The target was a DUF2187 domain-containing protein from Lacticaseibacillus, and the sequence used may represent only one domain of it. Its binding site spanned several strands, the adjoining loops and a helical stretch, with a mix of hydrophobic, polar and charged side chains.

Target sequence: MDAITRDAIVACAANGNMEHDFIGQVVKVYENSALVQILEHHADDRMNARELLHQVVISLRQMTVMTPGRPAEEEAAEALESVG

Starting antibody Fv: VH: QVQLVQSGAEVKKPGSSVKVSCKASGGSSFILSIGWVRQAPGQGLEWVGSVDAIRGTTNYARKFQGRVTITADKSSNIAYMELTSLRFEDTAVYYCARVFTYYESGGGGVAIDGMGVWGQGTTVTVSS VL: QSALTQPPSASGSPGQSVTISCTGTYNDIGDDDDASWYQQHAGKVPKLMIFEGIPYNSGVPDRFSGSKSGNTASLTVSGLQAEDEADYYCSSYTSSDKSVVFGGGTKLTVL

Structure prediction before any mutation:
Amino acid sequence: MDAITRDAIVACAANGNMEHDFIGQVVKVYENSALVQILEHHADDRMNARELLHQVVISLRQMTVMTPGRPAEEEAAEALESVG
Amino acid sequence: QVQLVQSGAEVKKPGSSVKVSCKASGGSSFILSIGWVRQAPGQGLEWVGSVDAIRGTTNYARKFQGRVTITADKSSNIAYMELTSLRFEDTAVYYCARVFTYYESGGGGVAIDGMGVWGQGTTVTVSS
Amino acid sequence: QSALTQPPSASGSPGQSVTISCTGTYNDIGDDDDASWYQQHAGKVPKLMIFEGIPYNSGVPDRFSGSKSGNTASLTVSGLQAEDEADYYCSSYTSSDKSVVFGGGTKLTVL
Repeated sequence: MDAITRDAIVACAANGNMEHDFIGQVVKVYENSALVQILEHHADDRMNARELLHQVVISLRQMTVMTPGRPAEEEAAEALESVG
Repeated sequence: QVQLVQSGAEVKKPGSSVKVSCKASGGSSFILSIGWVRQAPGQGLEWVGSVDAIRGTTNYARKFQGRVTITADKSSNIAYMELTSLRFEDTAVYYCARVFTYYESGGGGVAIDGMGVWGQGTTVTVSS
Repeated sequence: QSALTQPPSASGSPGQSVTISCTGTYNDIGDDDDASWYQQHAGKVPKLMIFEGIPYNSGVPDRFSGSKSGNTASLTVSGLQAEDEADYYCSSYTSSDKSVVFGGGTKLTVL
């Protein structure tokens, strides 16, 4: 199981904001969720994606890594720098 | 950040072929769909075609059907556009771009919605 | 019949508003389809400004907006500034050809 990190390409399950599965790129990782830039969605979600400005926060449990993002240790180092 | 880096300028003779590469980089990026747009000197933007790296489907503008082949290699994060039977009017800057897409139930491919990340362009000059 | 029609030029003075039109067929721009707009400064790569009728991201200045009526999409640039001088292209996905189509481009001059 690849870690969900920034720049990962993720398959995302439908949720309350997107009625169908979609594919996106992780922009930022939170404790239990991530902000995802929507890259591909179902045609029936065109209005939903527009309303979200093609970015959506979705639970980590609802996504599967298709392509690994940045190494997890690199993400941790950047987080410490931003706090510091 | 995803960056698209294209291969260098090409000078080609009429009747020959050119193959332009487009590499996605910046972290462990993976390209899903790459579109190709060209711009002749002093002219507007013109769609060439696209490839969906996951589904392996392609979209070619009618003008280029039969002369263009667009491919993607998921393992290397490189997409390619090959244009054959070159003519003087094929002289242009060729851009790759990562496209946003949408799909319908039933498969078969995706519609292309917009181009958010662009490569730097590759100048192809067709000259005798 | 896939080309989108744009005026070849537009102009305005600093602080004014300019609207650039983009007209297609029902297969290009309609109820479900909207145009995207690209800005291209001389010698530079195109930049996506308006994506399906709305600003692409927070980096697009608020003075850029999209709208549509019938089969015509419009880009409005309000509070015109010198750096807005560029070529502007509309695009859409045309269902009849299952392909992207671009307008011919509009050269915006800031007087």

All structures were predicted, and all effects on binding were computed from them rather than measured. Numbering is sequential along each chain. Binder residues are marked heavy-chain or light-chain, and unmarked residues belong to the target. Each mutant was built on and compared with the best design so far, called the working design.

## Mutant 1

Heavy-chain Phe100Val with Tyr103Lys was predicted to be a large setback. Both positions lay in CDR-H3, where heavy-chain Phe100 had packed against Gln37, Ile38 and Leu39. Heavy-chain Tyr103 had lain along Glu40, His41 and His42 and hydrogen-bonded to the backbones of Asp21, His41 and Ala43. The mutant could not be placed reliably on the target, so neither edit could be singled out. Both were discarded.

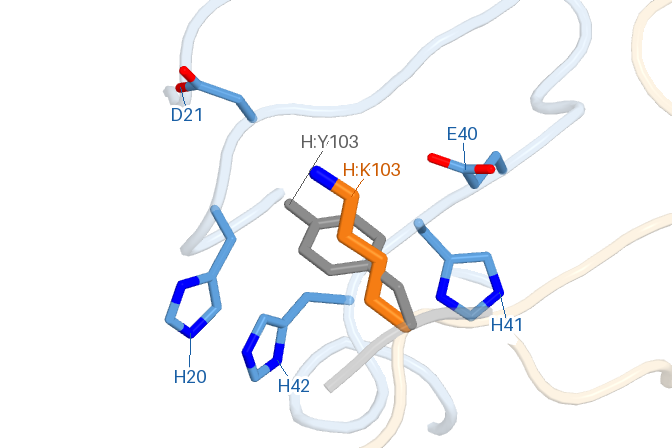
Heavy-chain Tyr103Lys near Asp21, Glu40, His41 and His42, with the old side chain gray, the new one orange and target residues blue. In every panel, a dashed line is a polar contact in that particular model; the text goes by what most predictions agree on, which may be fewer bonds.

## Mutant 2

Heavy-chain Tyr102Phe read as a probable gain in predicted affinity. The tyrosine had packed against His41, Ala43 and Arg46 and hydrogen-bonded to Arg46. Phenylalanine kept the packing without that bond, suggesting that the ring mattered and that the hydroxyl did not repay the cost of leaving water. The edit entered the working design.

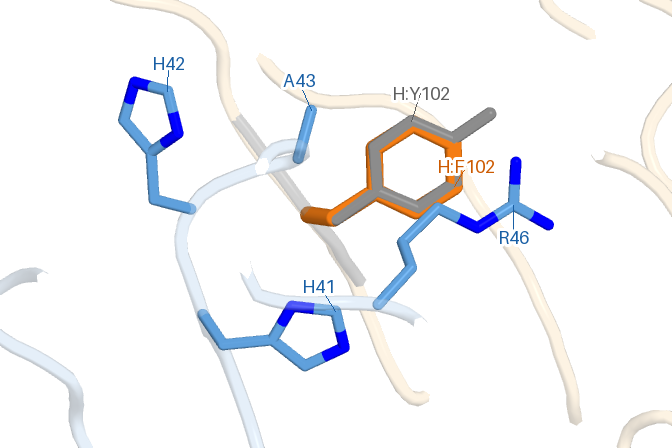
Heavy-chain Tyr102Phe with His41, His42, Ala43 and Arg46.

## Mutant 3

With heavy-chain Phe100Leu and light-chain Ile54Asn, the modelled interaction lost strength. Heavy-chain Leu100 retained Leu39 but no longer reached Gln37 or Ile38. In CDR-L2, light-chain Ile54 had rested on Arg50 and Leu53, whereas the polar asparagine met only Leu53. Either loss of packing could have been responsible, and neither edit was kept.

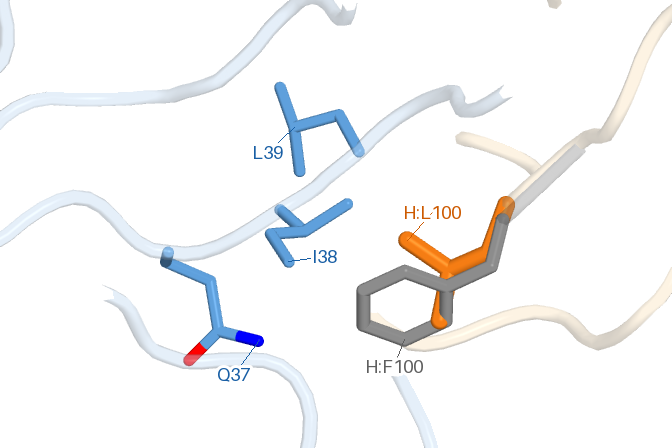
Heavy-chain Phe100Leu with Gln37, Ile38 and Leu39.

## Mutant 4

Heavy-chain Gly26Tyr with Ser105Asn was predicted to be roughly neutral. In CDR-H1, the glycine had grazed Asp7, and the much larger tyrosine only brushed Asp7 and Arg70. Heavy-chain Asn105 kept a side-chain hydrogen bond to His42 but lost the backbone one made by serine, and heavy-chain Phe102 slipped off Arg46. The working design was unchanged.

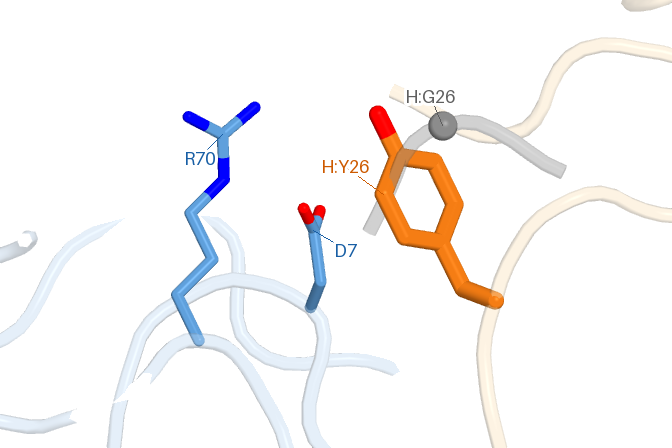
Heavy-chain Gly26Tyr with Asp7 and Arg70, the old binder overlaid on the new pose.

## Mutant 5

The prediction for heavy-chain Ser29Trp with Thr101Asn was a large loss in affinity. The CDR-H1 serine had lightly touched Thr67 and Pro68, and tryptophan packed on Thr67. Heavy-chain Thr101 had paired its backbone with Leu39 and His41 and hydrogen-bonded to Glu40. Asparagine preserved the pairing but merely packed against Glu40. Threonine's β-branching favors an extended backbone, which may have suited this pairing, although the tryptophan could also have been at fault. Both edits were dropped.

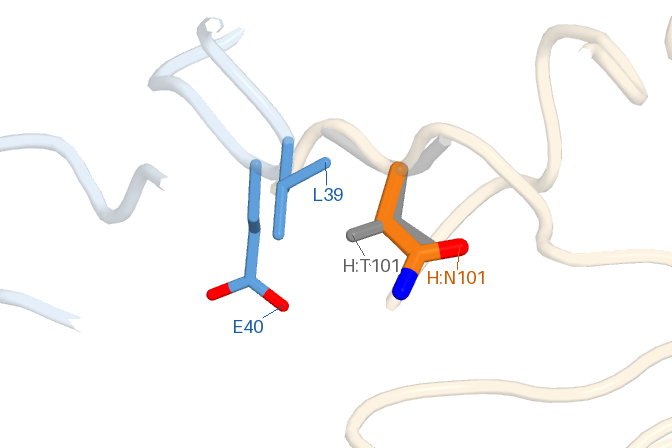
Heavy-chain Thr101Asn with Leu39 and Glu40.

## Mutant 6

The light-chain Asn57Ser mutant matched the working design in modelled strength. Neither side chain made a lasting target contact from this CDR-L2 position, and the edit was not retained.

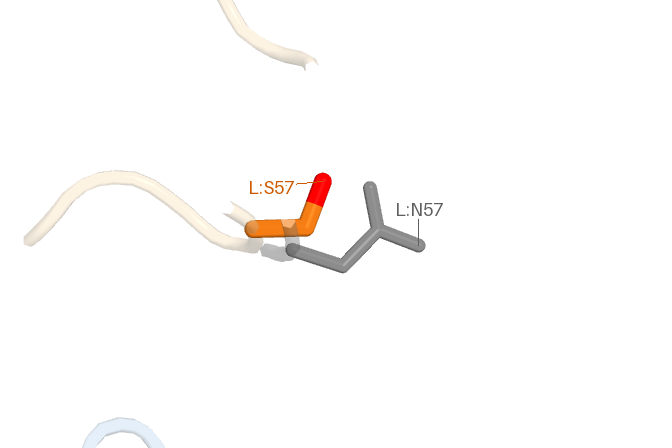
Light-chain Asn57Ser, with no target residue close enough to draw.

## Mutant 7

Heavy-chain Ser29Leu with light-chain Phe51Tyr was computed to be a major setback. The leucine grazed Gln25 instead of Thr67 and Pro68, while the framework tyrosine packed on His54 as phenylalanine had. Light-chain Glu52 gained contacts with His41 and Arg46, but heavy-chain Phe100 lost Gln37 and Ile38, and light-chain Asp32 lost its backbone bond to Arg50. These scattered changes suggested a shifted pose, attributable to either edit. Neither was kept.

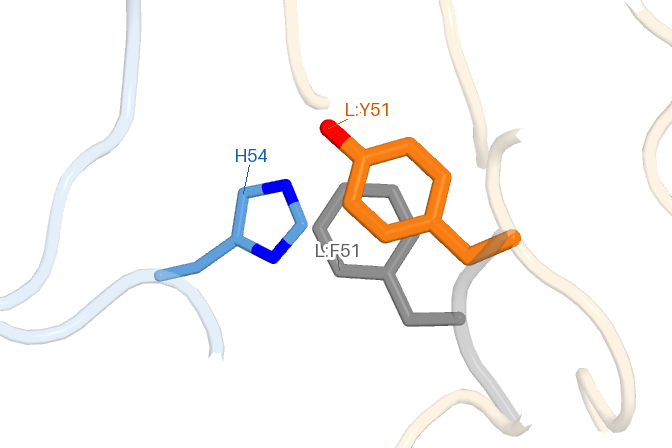
Light-chain Phe51Tyr with His54.

## Mutant 8

Heavy-chain Thr101Tyr with light-chain Ile54Gln pointed to a steep fall in predicted affinity. No trustworthy pose emerged. A bulky ring may have disturbed the backbone pairing with Leu39 and His41, or glutamine may have replaced the isoleucine poorly against Arg50 and Leu53. The working design stood.

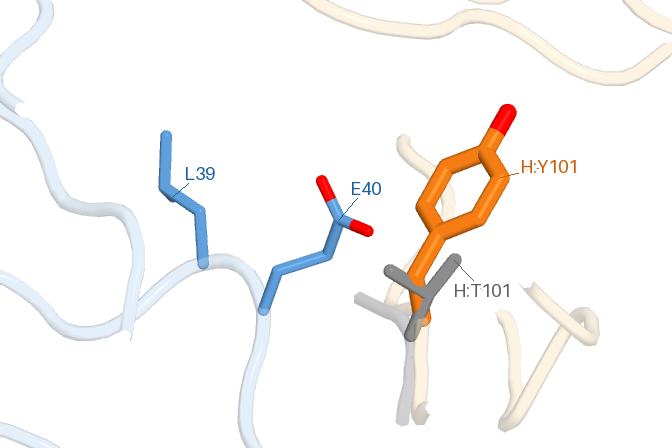
Heavy-chain Thr101Tyr with Leu39 and Glu40.

## Mutant 9

The modelled interaction of the heavy-chain Thr101Leu and Tyr103Ile mutant was far weaker than that of the working design. Both positions kept their backbone pairing. However, leucine packed on Glu40 without a hydrogen bond, and isoleucine lost the Asp21 bond and the His41 packing.

Heavy-chain Arg98, Phe102 and Ser105 also lost contacts, with Leu39, Arg46 and His42 respectively, while light-chain Glu52 gained bonds to His41 and His54. CDR-H3 appeared to have loosened along its length, and both edits were set aside.

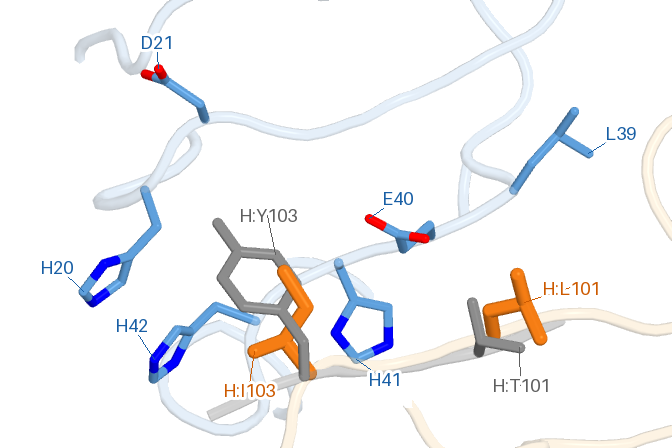
Heavy-chain Tyr103Ile and Thr101Leu with Asp21 and Leu39 through His42.

## Mutant 10

Heavy-chain Val99Ala with Ile112Val was predicted to be an improvement. Both edits trimmed CDR-H3 side chains, yet the first position only grazed Leu39 and the second had no stable target contact, before or after. Heavy-chain Thr101 even lost its hydrogen bond to Glu40, so that bond was apparently dispensable. The contacts did not explain the gain, though the loop may have settled more easily. Both edits were carried forward.

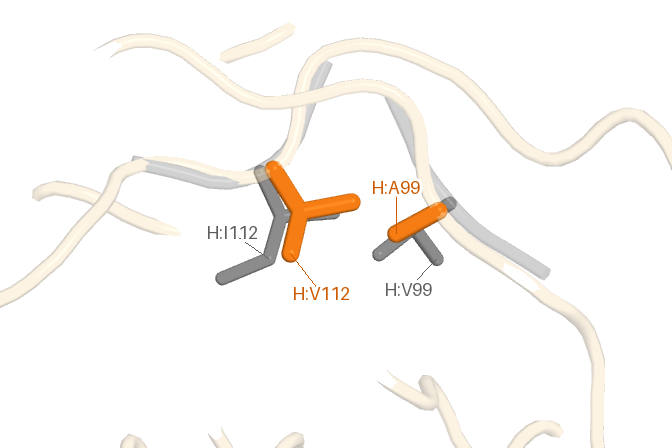
Heavy-chain Val99Ala and Ile112Val, with no target residue close enough to draw.

## Mutant 11

Heavy-chain Phe100Leu with Asp113Ile read as a gain in computed affinity. As in mutant 3, the leucine packed only on Leu39. Heavy-chain Asp113, also in CDR-H3, had formed a salt bridge with Arg46, whereas isoleucine lightly touched His41, Arg46 and His54. Light-chain Ile54 gained packing on His54 and light-chain Tyr56 a backbone bond to Gln37, while light-chain Glu52 lost a backbone bond to Arg50.

Light-chain Asp33 and Glu52 already offered Arg46 acidic partners, so removing another may have eased charge crowding. The two edits were not tested apart, and both joined the working design.

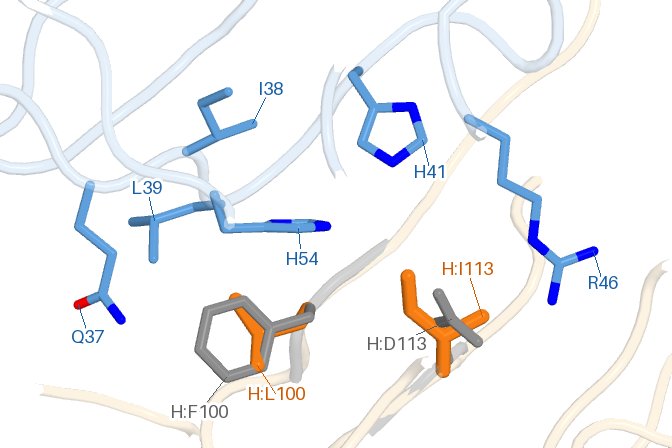
Heavy-chain Phe100Leu and Asp113Ile with Gln37, Ile38, Leu39, His41, Arg46 and His54.

## Mutant 12

With heavy-chain Thr101Met and light-chain Asp34Tyr, the modelled interaction weakened sharply. Methionine kept the backbone pairing and packed on Glu40, while heavy-chain Tyr103 lost its own packing there. In CDR-L1, the aspartate had skimmed Arg46 and Arg50. Its replacement packed on Arg50, and light-chain Glu52 regained its backbone bond to that arginine.

Every larger residue tried at heavy-chain position 101 had now accompanied a large predicted loss. This suggested limited room, although each had come with a second edit. Neither edit was adopted.

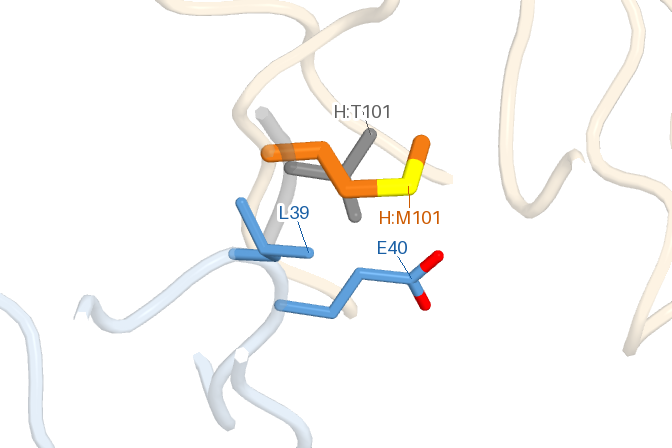
Heavy-chain Thr101Met with Leu39 and Glu40.

## Mutant 13

Heavy-chain Tyr103Thr with light-chain Asp34Gln was predicted to make little difference. Threonine gave up packing on His41 and His42 but kept Glu40 and the backbone bonds to His41 and Ala43. Heavy-chain Ser105 lost its bonds to His42. The glutamine, like the aspartate, only skimmed Arg46 and Arg50. The ring and the charge both seemed expendable, but the edits were not carried forward.

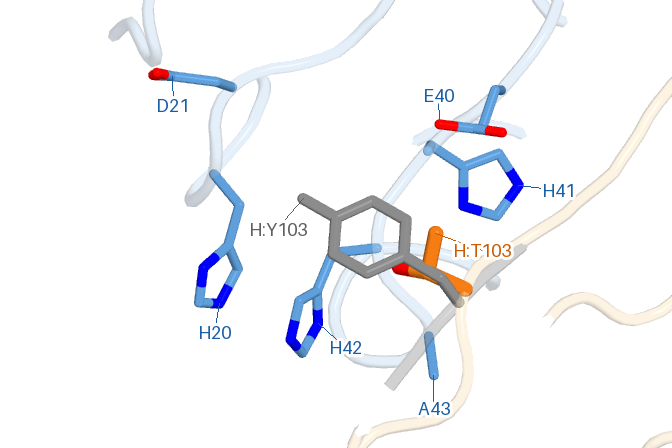
Heavy-chain Tyr103Thr with Asp21 and Glu40 through Ala43.

## Mutant 14

Light-chain Ser96Asp probably made no real difference to predicted affinity. This CDR-L3 position had no persistent target contact with either side chain, leaving the new charge without a partner. Serine was retained.

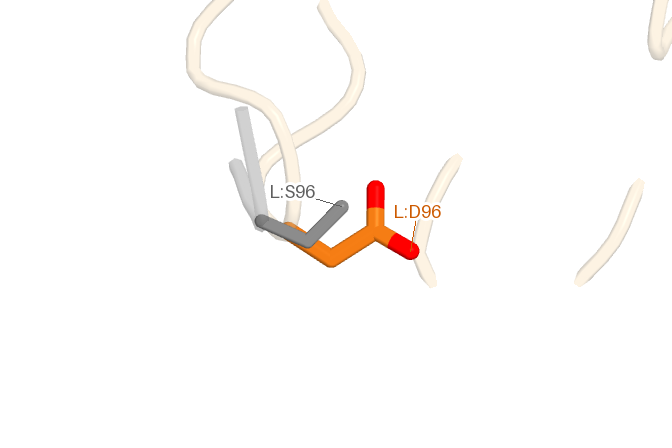
Light-chain Ser96Asp, with no target residue close enough to draw.

## Mutant 15

The heavy-chain Ile113Glu and light-chain Asn57Glu mutant lost modelled strength against the working design. In place of isoleucine's light contacts, heavy-chain Glu113 formed a salt bridge with Arg46 and a hydrogen bond to His41. Light-chain Glu57 lost the asparagine's glancing contacts with Gln37 and Gln55. Backbone bonds from heavy-chain Gln1 to Asp7 and from light-chain Tyr56 to Gln37 also disappeared.

As in mutant 11, the design without an acid at heavy-chain position 113 fared better, although neither comparison isolated that position. Both edits were discarded.

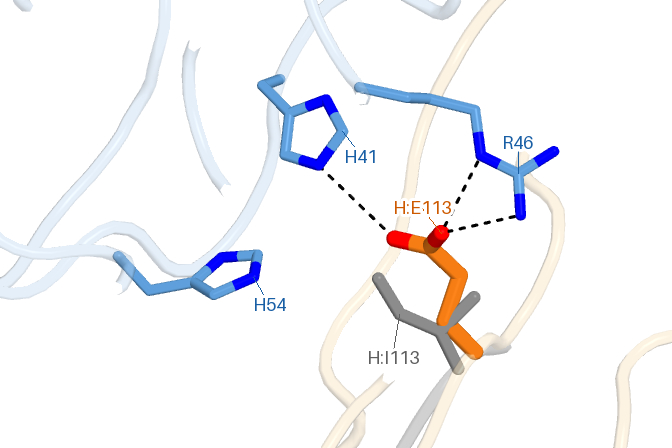
Heavy-chain Ile113Glu with His41, Arg46 and His54.

## Mutant 16

Light-chain Asp33Ser was computed to be about neutral. The CDR-L1 salt bridge with Arg46 gave way to a faint contact, and the backbone bond from light-chain Asp32 moved from Arg50 to Arg46. The bridge apparently contributed little, perhaps because Arg46 had other partners. The working design kept the aspartate.

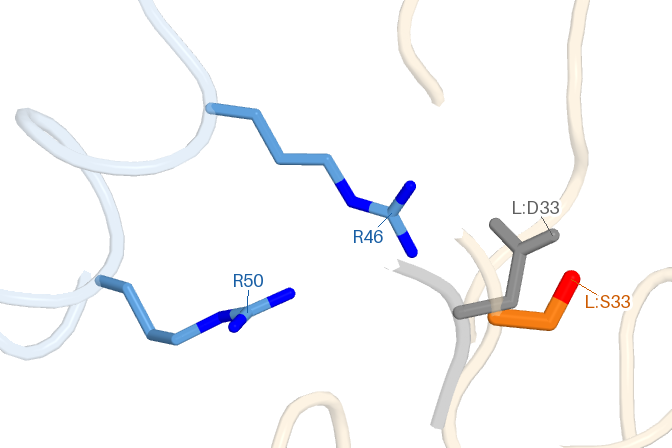
Light-chain Asp33Ser with Arg46 and Arg50.

## Mutant 17

Heavy-chain Tyr103Val left predicted affinity essentially unchanged. Valine kept the Glu40 packing and the backbone bonds to His41 and Ala43, but not the packing on His41 and His42. Heavy-chain Ser105 lost its side-chain bond to His42, and heavy-chain Gln1 its bond to Asp7.

This single edit indicated that the position worked largely through its backbone. It also cast suspicion on Thr101Leu in mutant 9, though that mutant had a different background. The edit was not kept.

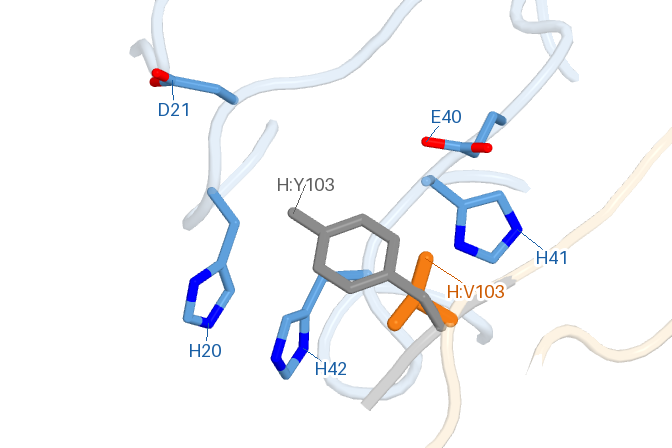
Heavy-chain Tyr103Val with Asp21, Glu40, His41 and His42.

## Overall best design

The best design was mutant 11, carrying heavy-chain Val99Ala, Phe100Leu, Tyr102Phe, Ile112Val and Asp113Ile, all in CDR-H3. Its interface was modelled with confidence, and it was predicted to bind far better than the start.

Final antibody Fv: VH: QVQLVQSGAEVKKPGSSVKVSCKASGGSSFILSIGWVRQAPGQGLEWVGSVDAIRGTTNYARKFQGRVTITADKSSNIAYMELTSLRFEDTAVYYCARALTFYESGGGGVAVIGMGVWGQGTTVTVSS VL: QSALTQPPSASGSPGQSVTISCTGTYNDIGDDDDASWYQQHAGKVPKLMIFEGIPYNSGVPDRFSGSKSGNTASLTVSGLQAEDEADYYCSSYTSSDKSVVFGGGTKLTVL

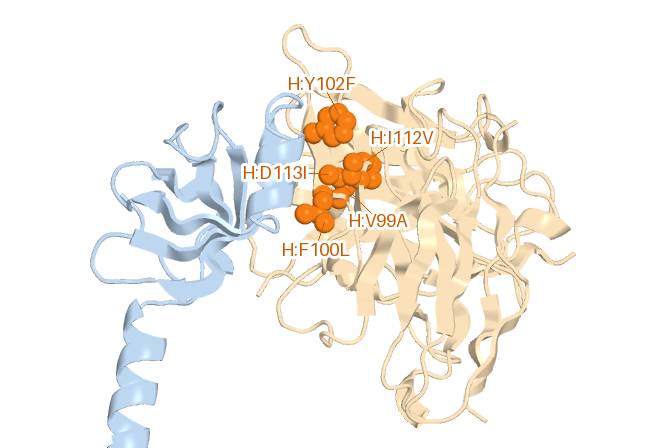
The final complex, with the target pale blue, the binder pale orange and side chains differing from the start as orange spheres.

## What the target favored

The predictions favored a CDR-H3 whose backbone paired with Leu39, His41 and Ala43 through heavy-chain positions 101 and 103. Threonine was preferred at 101, while 103 accepted tyrosine, threonine or valine. Between them, heavy-chain position 102 did best with a phenylalanine against His41, Ala43 and Arg46, the only gain traced to a single edit.

Leu39 was covered by heavy-chain Leu32, Arg98 and a leucine or phenylalanine at 100. Nonpolar light-chain Phe51 and Ile54 covered His54 and Leu53. Heavy-chain Arg55 paired with Glu40, and light-chain Glu52 with Arg46 and Arg50, although neither was varied. The best design also had smaller side chains at heavy-chain 99 and 112 and a nonpolar one at 113.

On the evidence of paired edits, the predictions disfavored larger residues at heavy-chain 101, bulky ones at heavy-chain 29, polar ones at light-chain 54, and the combination of heavy-chain Val100 and Lys103. They also argued against adding acids around Arg46, where an extra salt bridge did not bring stronger predicted binding.